# Fitting a minibinder to the strands of BamB

The surface this binder covered was a run of strands and connecting loops toward the C-terminal end of a sequence from BamB, an outer membrane biogenesis protein of *Halolamina pelagica*. It offered exposed backbone, hydrophobic side chains and several charges. The 93-residue minibinder laid its third strand along a target strand, with helices alongside.

Target sequence: MTGGPVVADDLVVVRSYSTVRAFDTAGEQRWTVTVPEPDPQAIAISDEHVFIPAGDRLYAIDQGGAEAWRHQVDDGRVGTPTVAGDAVVFQDGEGGLTARAVTDGSERWTVTTEADGQPIVTAEALFQASRRGVVGCGEN

Starting binder: GEIDFGGRRLRPEQIFDLDEEILRAIQERIDELARESEGNPRQAQEAANEIKRLLRDVIDSPDPDDVVHFLVMKRDKKTGEWKPFHIHLRKAQ

Predicted structure:
């Protein structure tokens, strides 16, 4: 089971390659979606939607299995999403780190960053880090 | 322009020295933030562990020019807008 189970309210969602399946608390499958990406990056879930990264797109799937919205990056691949409150945060390909409204995918903010690690997101702050060997370059 | 990070007031885009005392303070703050995370708790703990590993790697690095770059986004309580802060930490000499 790749992409790990995520749980919200009455829904347990798992991903295996291109297939994402949602089950109720009784173990009955409620829906199945297929995305055009066999690489099973981890999914995220909010009270409203399931967020499924698939190559250059992020799909937001509602509780009934229908696509609520999608986001397509211009260059590169979508990073693994993290839900924080009413926003979903993910790497927007080569465009940096972006936060989008859970409900409709509208942009809250985007920041260009060389950091590419998984962020920690709270109600008031976000932290992301990477290692660089650039500062002080050219000594000697 | 300053932010509170690891018990210190830091200015964006400056390079700051990372010694064992500061490393410890930052790691404790990162663990605290992971517990306060609004996202998936497992994802938050994994992110925290990775950040702590990066910090240790820089401390232990034989290259004095190795740097950890932090992006810190903070929400302005009055406007609701998120502001980016870029902080660079290097091994203390």
């Amino acid at each position: 089971m790749t992409g790990g189970p995520v749980v919200a309210d009455d829904l347990v969602v798992v991903r295996s390659y291109s297939t994402v399946r949602a089950f109720d608390t009784a173990g009955e499958q409620r829906w199945t979606v297929t995305v055009p990406e066999p690489d099973p990056q981890a999914i995220a879930i909010s009270d409203e939607h399931v967020f499924i990264p698939a190559g250059d797109r992020l799909y937001a799937i509602d509780q009934g299995g229908a696509e609520a919205w999608r986001h397509q990056v211009d260059d590169g691949r979508v990073g693994t999403p993290t839900v924080a409150g009413d926003a979903v945060v993910f790497q927007d390909g080569e465009g940096g780190l972006t936060a989008r409204a859970v409900t409709d995918g509208s942009e809250r903010w985007t920041v260009t960053t060389e950091a590419d690690g998984q962020p920690i997101v709270t109600a008031e702050a976000l932290f992301q880090a990477s290692r660089r060997g650039v500062v002080g370059c050219g000594e000697n | 322009g300053e932010i509170d990070f690891g018990g210190r007031r830091l200015r964006p885009e400056q390079i700051f020295d990372l010694d064992e005392e500061i490393l410890r303070a930052i790691q404790e703050r990162i663990d605290e933030l992971a517990r306060e995370s609004e996202g998936n708790p497992r994802q938050a703990q994994e992110a925290a562990n990775e950040i702590k590993r990066l910090l240790r790697d820089v401390i232990d690095s034989p290259d004095p020019d190795d740097v950890v770059h932090f992006l810190v986004m903070k929400r302005d309580k009055k406007t609701g807008e998120w502001k980016p802060f870029h902080i660079h930490l290097r091994k203390a000499q």

Every structure and effect on binding described here came from a model's assessment of the interface, not from measurement. Each variant was compared with the parent, the best design up to that point.

## Variant 1

The binder received valine in place of Leu54, which rested on target Ala129 and Ser130 from helix 2, and leucine in place of Ile87, which had no lasting target contact. The variant outperformed the start by a wide margin in silico and became the parent.

Val54 kept both contacts and added target Arg131, while Leu87 stayed off the interface. The shorter side chain may have let the helices settle better, though neither substitution was tested alone.

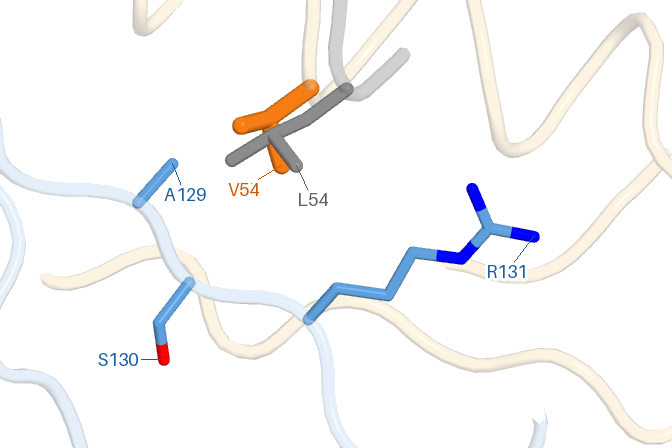
Valine (orange) in place of binder Leu54 (gray), with target Ala129, Ser130 and Arg131 (blue). The close-ups each come from a single predicted structure, whose polar contacts are dashed; only those that persist from model to model count as bonds in the text.

## Variant 2

Arginine went in place of Ala47, which touched target Gln118 from helix 2, and methionine in place of Phe70, which lay against target Phe127. The pair was predicted to boost binding and was carried forward.

Arg47 hydrogen-bonded to target Thr82, Gln118 and the backbone of Pro119, while Met70 still met Phe127. Arginine's reach and hydrogen-bond donors plausibly suited this polar patch, although methionine may have contributed.

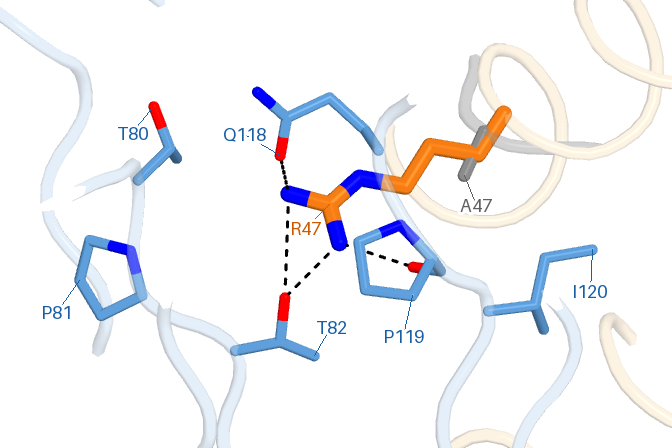
Arginine in place of binder Ala47, with target Thr82, Gln118 and Pro119.

## Variant 3

This variant had proline in place of Glu38, a loop residue hydrogen-bonded to the backbone of target Gly85, and glycine in place of Asp63, which grazed target Val134. Predicted binding was essentially unchanged, and the parent stayed.

Pro38 leaned on target Ala84 instead, and Gly63 made no regular contact. The lost hydrogen bond was apparently dispensable or compensated for.

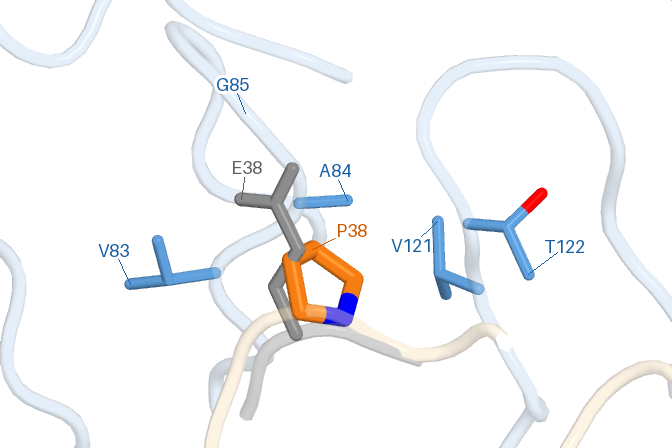
Proline in place of binder Glu38, with target Ala84 and Gly85.

## Variant 4

Glutamine was put in place of Glu36, which brushed target Thr122, and tyrosine in place of Trp82, which covered target Trp109, Ala123, Glu124 and Ala125 from strand 4. Together they were predicted to destabilize the complex severely.

Gln36 rested on Thr122. Tyr82 kept most of the packing and hydrogen-bonded to the target backbone, but binder Arg75 lost its salt bridge to target Glu124. The smaller ring may have filled this site less well.

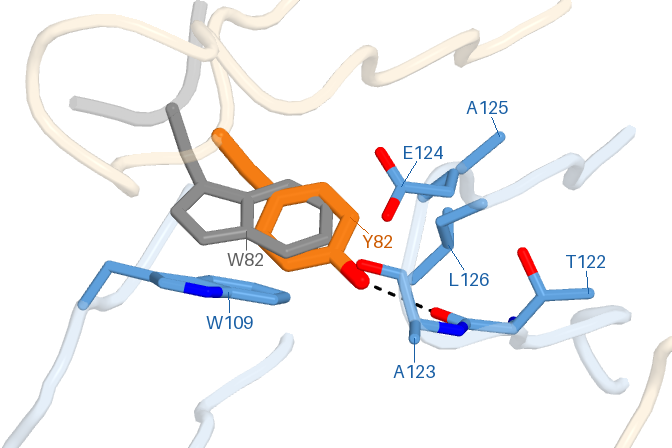
Tyrosine in place of binder Trp82, with target Trp109 and Thr122 through Leu126.

## Variant 5

The substitutions were glutamate in place of Ala48, barely reaching target Ile120, and aspartate in place of His86, skimming target Val111, Thr112 and Thr113. The variant underperformed badly in silico.

Neither acid found a stable partner, and binder Leu33 and Ser37 lost contacts. Negative charge beside hydrophobic surface, on an already acidic target, was a possible cause.

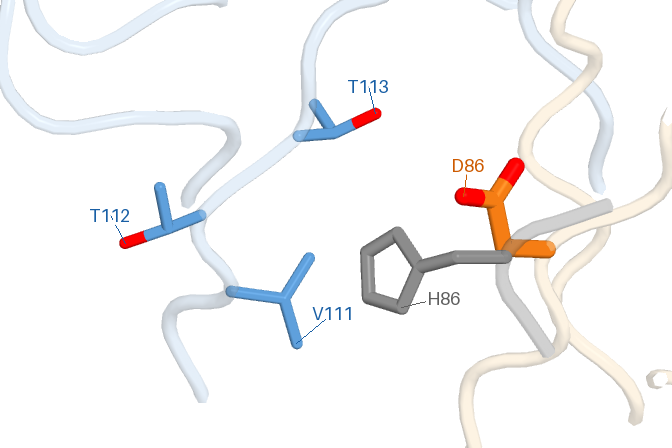
Aspartate in place of binder His86, with target Val111, Thr112 and Thr113.

## Variant 6

Tryptophan went in place of His69, which hydrogen-bonded to target Glu114, touched Arg132 and paired with the Ser130 backbone. It came with tyrosine in place of Trp82, the residue spanning target Trp109 and Ala123 through Ala125. The combination was predicted to diminish binding sharply.

Trp69 lost the Glu114 hydrogen bond, and Tyr82 packed only against Trp109. This second setback with Tyr82 suggested a need for the larger ring, without isolating it.

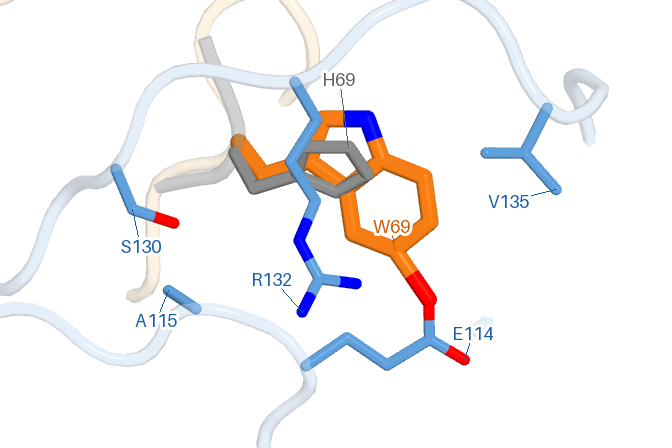
Tryptophan in place of binder His69, with target Glu114, Ser130 and Arg132.

## Variant 7

Here the binder had arginine in place of Lys74, which grazed target Glu124, and lysine in place of Arg75, which held Glu124 through packing, backbone pairing and a salt bridge. It matched the parent in silico and was not kept.

Arg74 remained peripheral. Lys75 lost the salt bridge but retained the rest, suggesting that strand pairing mattered more here.

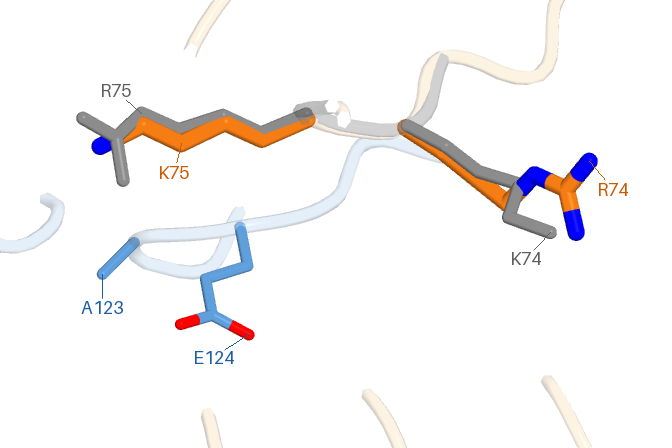
Arginine in place of binder Lys74 and lysine in place of Arg75, with target Ala123 and Glu124.

## Variant 8

Arginine was tried in place of Ile30, which sat against target Phe127 from helix 1, with aspartate in place of Asn40, lightly touching target Pro5 and Val6. The predicted result was a greatly destabilized complex.

The model could not place the binder reliably. Forcing a charge into the hydrophobic cluster around Phe127 seemed the likelier problem.

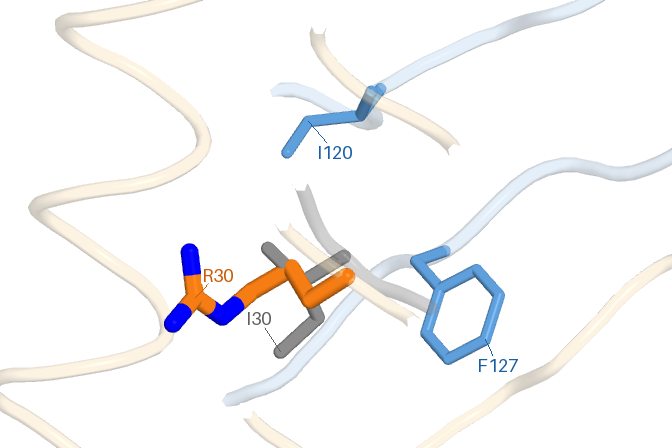
Arginine in place of binder Ile30, with target Ile120 and Phe127.

## Variant 9

This variant put threonine in place of Val54, beside target Ser130 and Arg131; glutamine in place of Asp66, salt-bridged to Arg131; and tryptophan in place of Leu71, which touched target Val111 and Leu126 and paired with the Gln128 backbone. It underperformed drastically in silico.

No dependable binding pose emerged. Added polarity, a lost charge pair or crowding could each have been responsible.

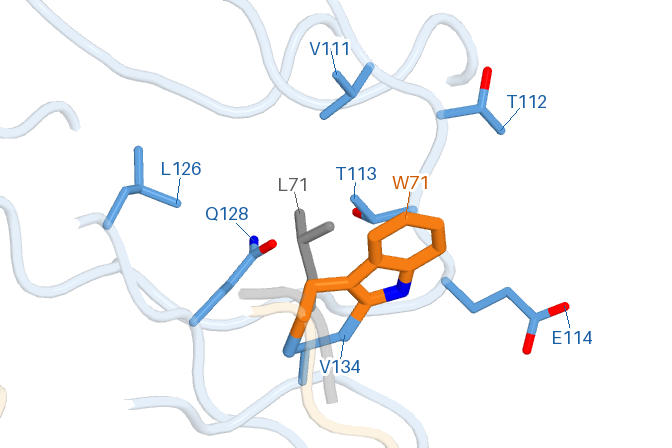
Tryptophan in place of binder Leu71, with target Val111, Leu126 and Gln128.

## Variant 10

Lysine went in place of Arg47, bonded to target Thr82, Gln118 and Pro119; alanine in place of Ile51, against target Ile120 and Phe127; and proline in place of Leu71, paired with target Gln128. The set was predicted to diminish binding steeply.

The binder's position became uncertain. Proline lacks the backbone NH used in strand pairing, and alanine probably left a hydrophobic gap.

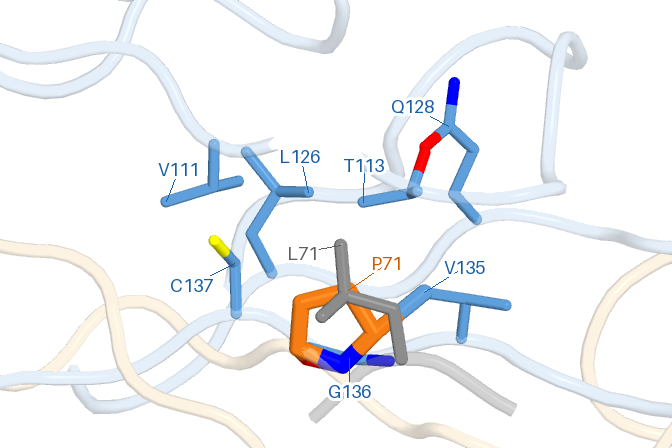
Proline in place of binder Leu71, with target Val111, Leu126 and Gln128.

## Variant 11

Tyrosine appeared in place of both Leu33, which touched target Thr122 and Phe127, and His88, which hydrogen-bonded to target Glu114. In silico, the variant heavily underperformed its parent.

Tyr33 met Ala125 and Phe127, while Tyr88 scarcely reached Glu114. Binder Phe5 and Ile26 lost hold of Phe127, so the bulkier Tyr33 may have displaced its neighbors.

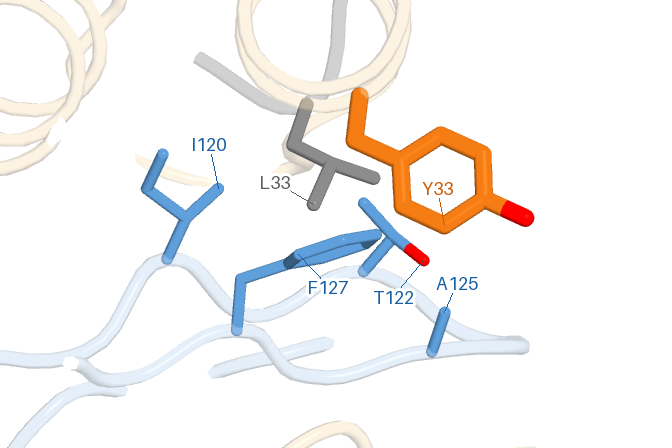
Tyrosine in place of binder Leu33, with target Thr122, Ala125 and Phe127.

## Variant 12

The binder gained alanine in place of Ser37, hydrogen-bonded to the target Val121 backbone; alanine in place of Ile59, away from the target; and valine in place of His69, which met target Glu114, Ser130 and Arg132. These were predicted to stabilize the complex, and this variant became the parent.

Ala37 made only glancing contacts, and Ala59 none that lasted. Val69 gave up the Glu114 hydrogen bond but kept the backbone pairing and added packing against target Ala115. Valine's preference for strands may have helped, though the credit could not be divided.

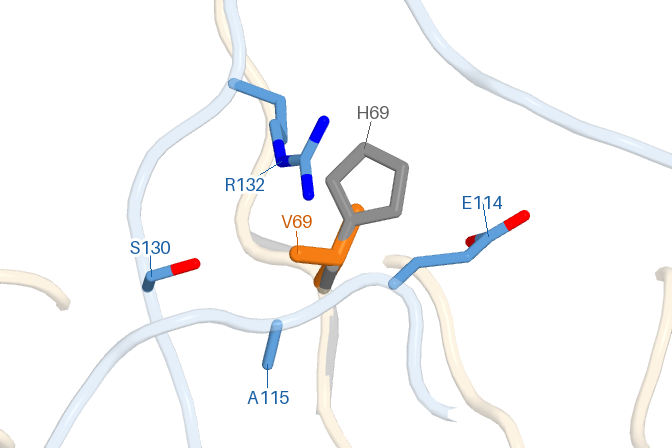
Valine in place of binder His69, with target Glu114, Ala115, Ser130 and Arg132.

## Variant 13

Tyrosine was put in place of Phe5, against target Phe127; glutamate in place of Ser61, grazing target Arg131; and alanine in place of Val67, which touched target Val135 and paired with the Arg132 backbone. The trio was predicted to destabilize the complex markedly.

The model found no trustworthy arrangement. A buried hydroxyl or a weakened strand end might have been to blame, but the cause remained unresolved.

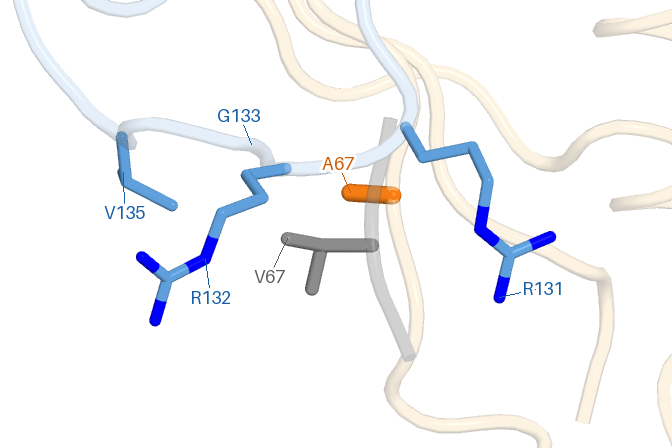
Alanine in place of binder Val67, with target Arg132 and Val135.

## Variant 14

This variant carried glutamate in place of Val67, which met target Arg132 and Val135, and lysine in place of His88, hydrogen-bonded to target Glu114. Predicted binding held level, so the parent remained.

Glu67 formed a salt bridge with Arg132, and Lys88 with Glu114. Losing the Val135 contact and bringing lysine near the positive Arg132 may have offset those gains.

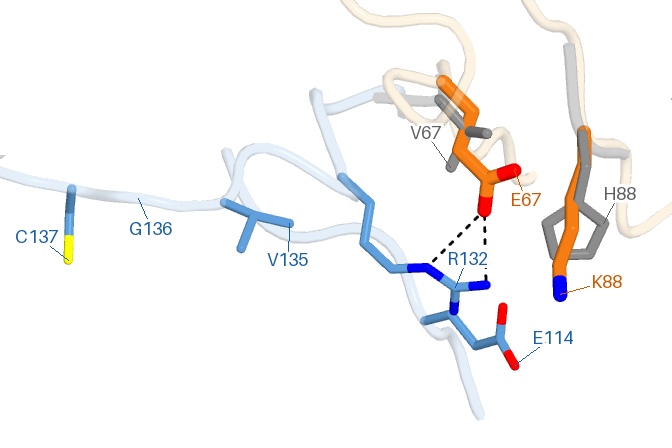
Glutamate in place of binder Val67 and lysine in place of His88, with target Glu114, Arg132 and Val135.

## Variant 15

Alanine went in place of Leu33, on target Thr122 and Phe127; tyrosine in place of Glu38, bonded to target Gly85; and glutamate in place of Val67, beside target Arg132 and Val135. The variant tied in silico and was set aside.

Tyr38 spread across target Ala84, Gly85 and Val121 through Ala123, and Glu67 again bridged to Arg132. Ala33 still touched Phe127, but binder Phe5, Ile26 and Met70 no longer did, so gains and losses perhaps cancelled.

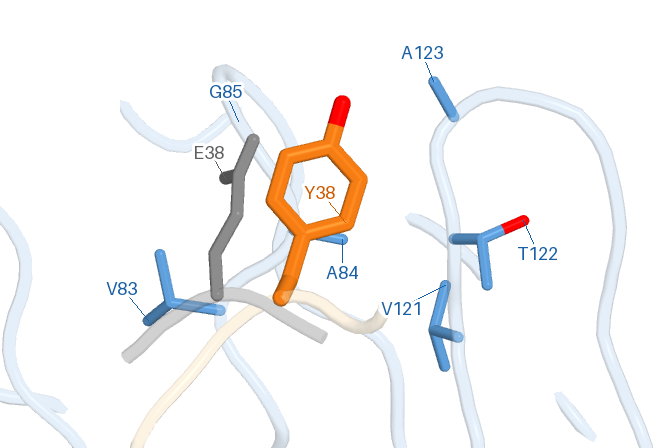
Tyrosine in place of binder Glu38, with target Ala84, Gly85 and Val121 through Ala123.

## Variant 16

The substitutions were glycine in place of Ala48, skimming target Ile120, and phenylalanine in place of Leu71, which met target Val111, Leu126 and Gln128. They were predicted to diminish binding.

Phe71 added target Thr113, but binder Met73 lost Leu126 and Pro84 lost Val111. The ring may have crowded its neighbors, while glycine, still barely touching, may have loosened helix 2.

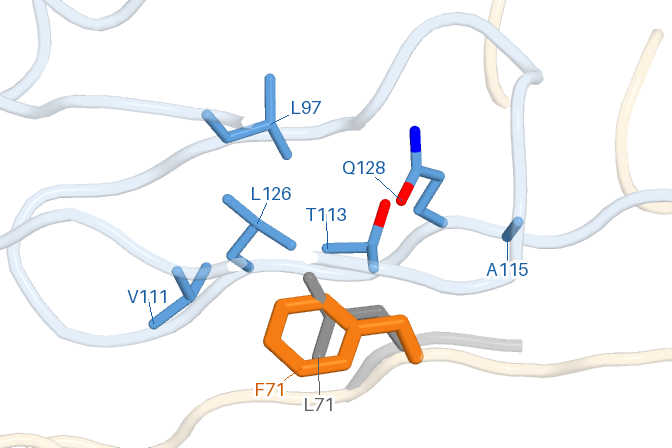
Phenylalanine in place of binder Leu71, with target Val111, Thr113 and Leu126.

## Variant 17

Serine was tried in place of Glu38, bonded to target Gly85; proline in place of Val67, paired with target Arg132; and tyrosine in place of Val69, against target Glu114, Ala115 and Arg132. This combination underperformed in silico.

Ser38 met target Ala84 and Val121, and Tyr69 shifted from Arg132 to Arg131. Pro67 lost the backbone pairing, which probably frayed the end of the shared sheet.

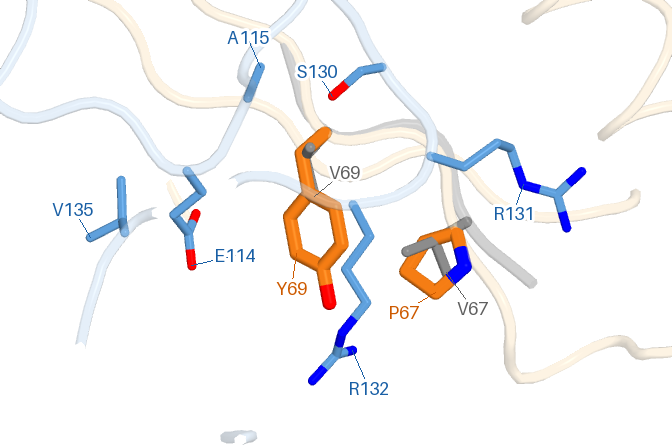
Proline in place of binder Val67 and tyrosine in place of Val69, with target Glu114, Arg131 and Arg132.

## Variant 18

The binder had leucine in place of Ile15, off the interface; arginine in place of Glu38, bonded to target Gly85; and lysine in place of Arg47, which engaged target Thr82, Gln118 and Pro119. The changes were predicted to destabilize the complex.

Leu15 stayed clear, and Arg38 only brushed target Val83. Lys47 retained Thr82 and Gln118 but lost the Pro119 hydrogen bond, suggesting that arginine's forked tip fitted better.

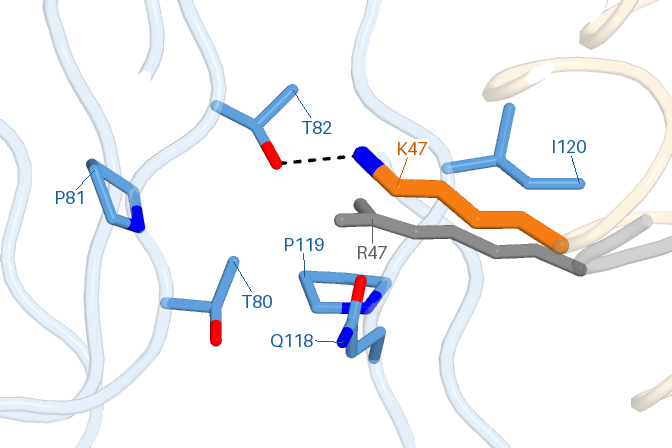
Lysine in place of binder Arg47, with target Thr82, Gln118 and Pro119.

## Variant 19

Lysine went in place of Glu13, which had no persistent target contact, and valine in place of Asp66, salt-bridged to target Arg131. The pair was predicted to diminish binding greatly.

No reliable pose was found. Both variants that removed Asp66 ended this way, hinting that its charge mattered, although each carried other substitutions.

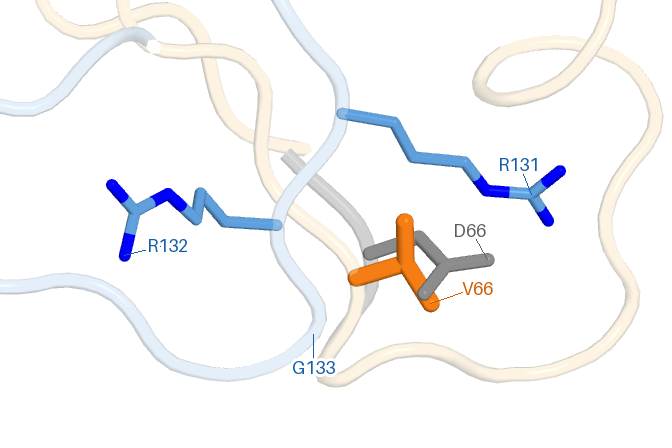
Valine in place of binder Asp66, with the variant overlaid on the parent's pose, beside target Arg131, Arg132 and Gly133.

## What this target wants from a binder

The best design was variant 12, which far outperformed the start in silico and had a confidently modelled interface. It carried Ala37, Arg47, Val54, Ala59, Val69, Met70 and Leu87.

Final binder: GEIDFGGRRLRPEQIFDLDEEILRAIQERIDELAREAEGNPRQAQERANEIKRVLRDVADSPDPDDVVVMLVMKRDKKTGEWKPFHLHLRKAQ

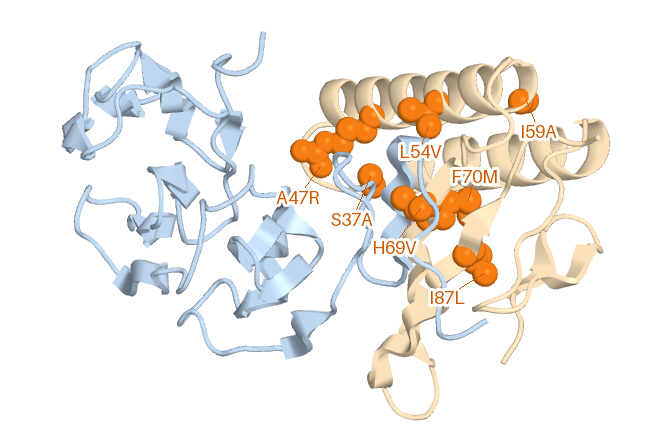
The final complex, with the target pale blue, the binder pale orange and side chains that differ from the start as orange spheres.

The predictions favored an unbroken binder strand, with positions 67, 69, 71, 73 and 75 pairing along the target backbone from Arg132 to Glu124. Compact valine suited position 69, and leucine position 71. Target Phe127 was best surrounded by hydrophobic side chains, supplied by binder Phe5, Ile26, Ile30, Leu33, Ile51, Met70 and Val72. Binder Val54 fitted beside target Ser130 and Arg131, and the broad ring of binder Trp82 against target Trp109.

Among polar contacts, the predictions favored binder Arg47 reaching target Thr82, Gln118 and Pro119, and binder Asp66 facing target Arg131. Extra salt bridges from binder positions 67 and 88 brought no net predicted gain.

Since substitutions always came in groups, the warnings remained inferences. The predictions argued against proline in the pairing strand, large aromatics at binder positions 33, 69 and 71, a smaller ring at 82, acids at 48 and 86, and charge in the cluster around target Phe127.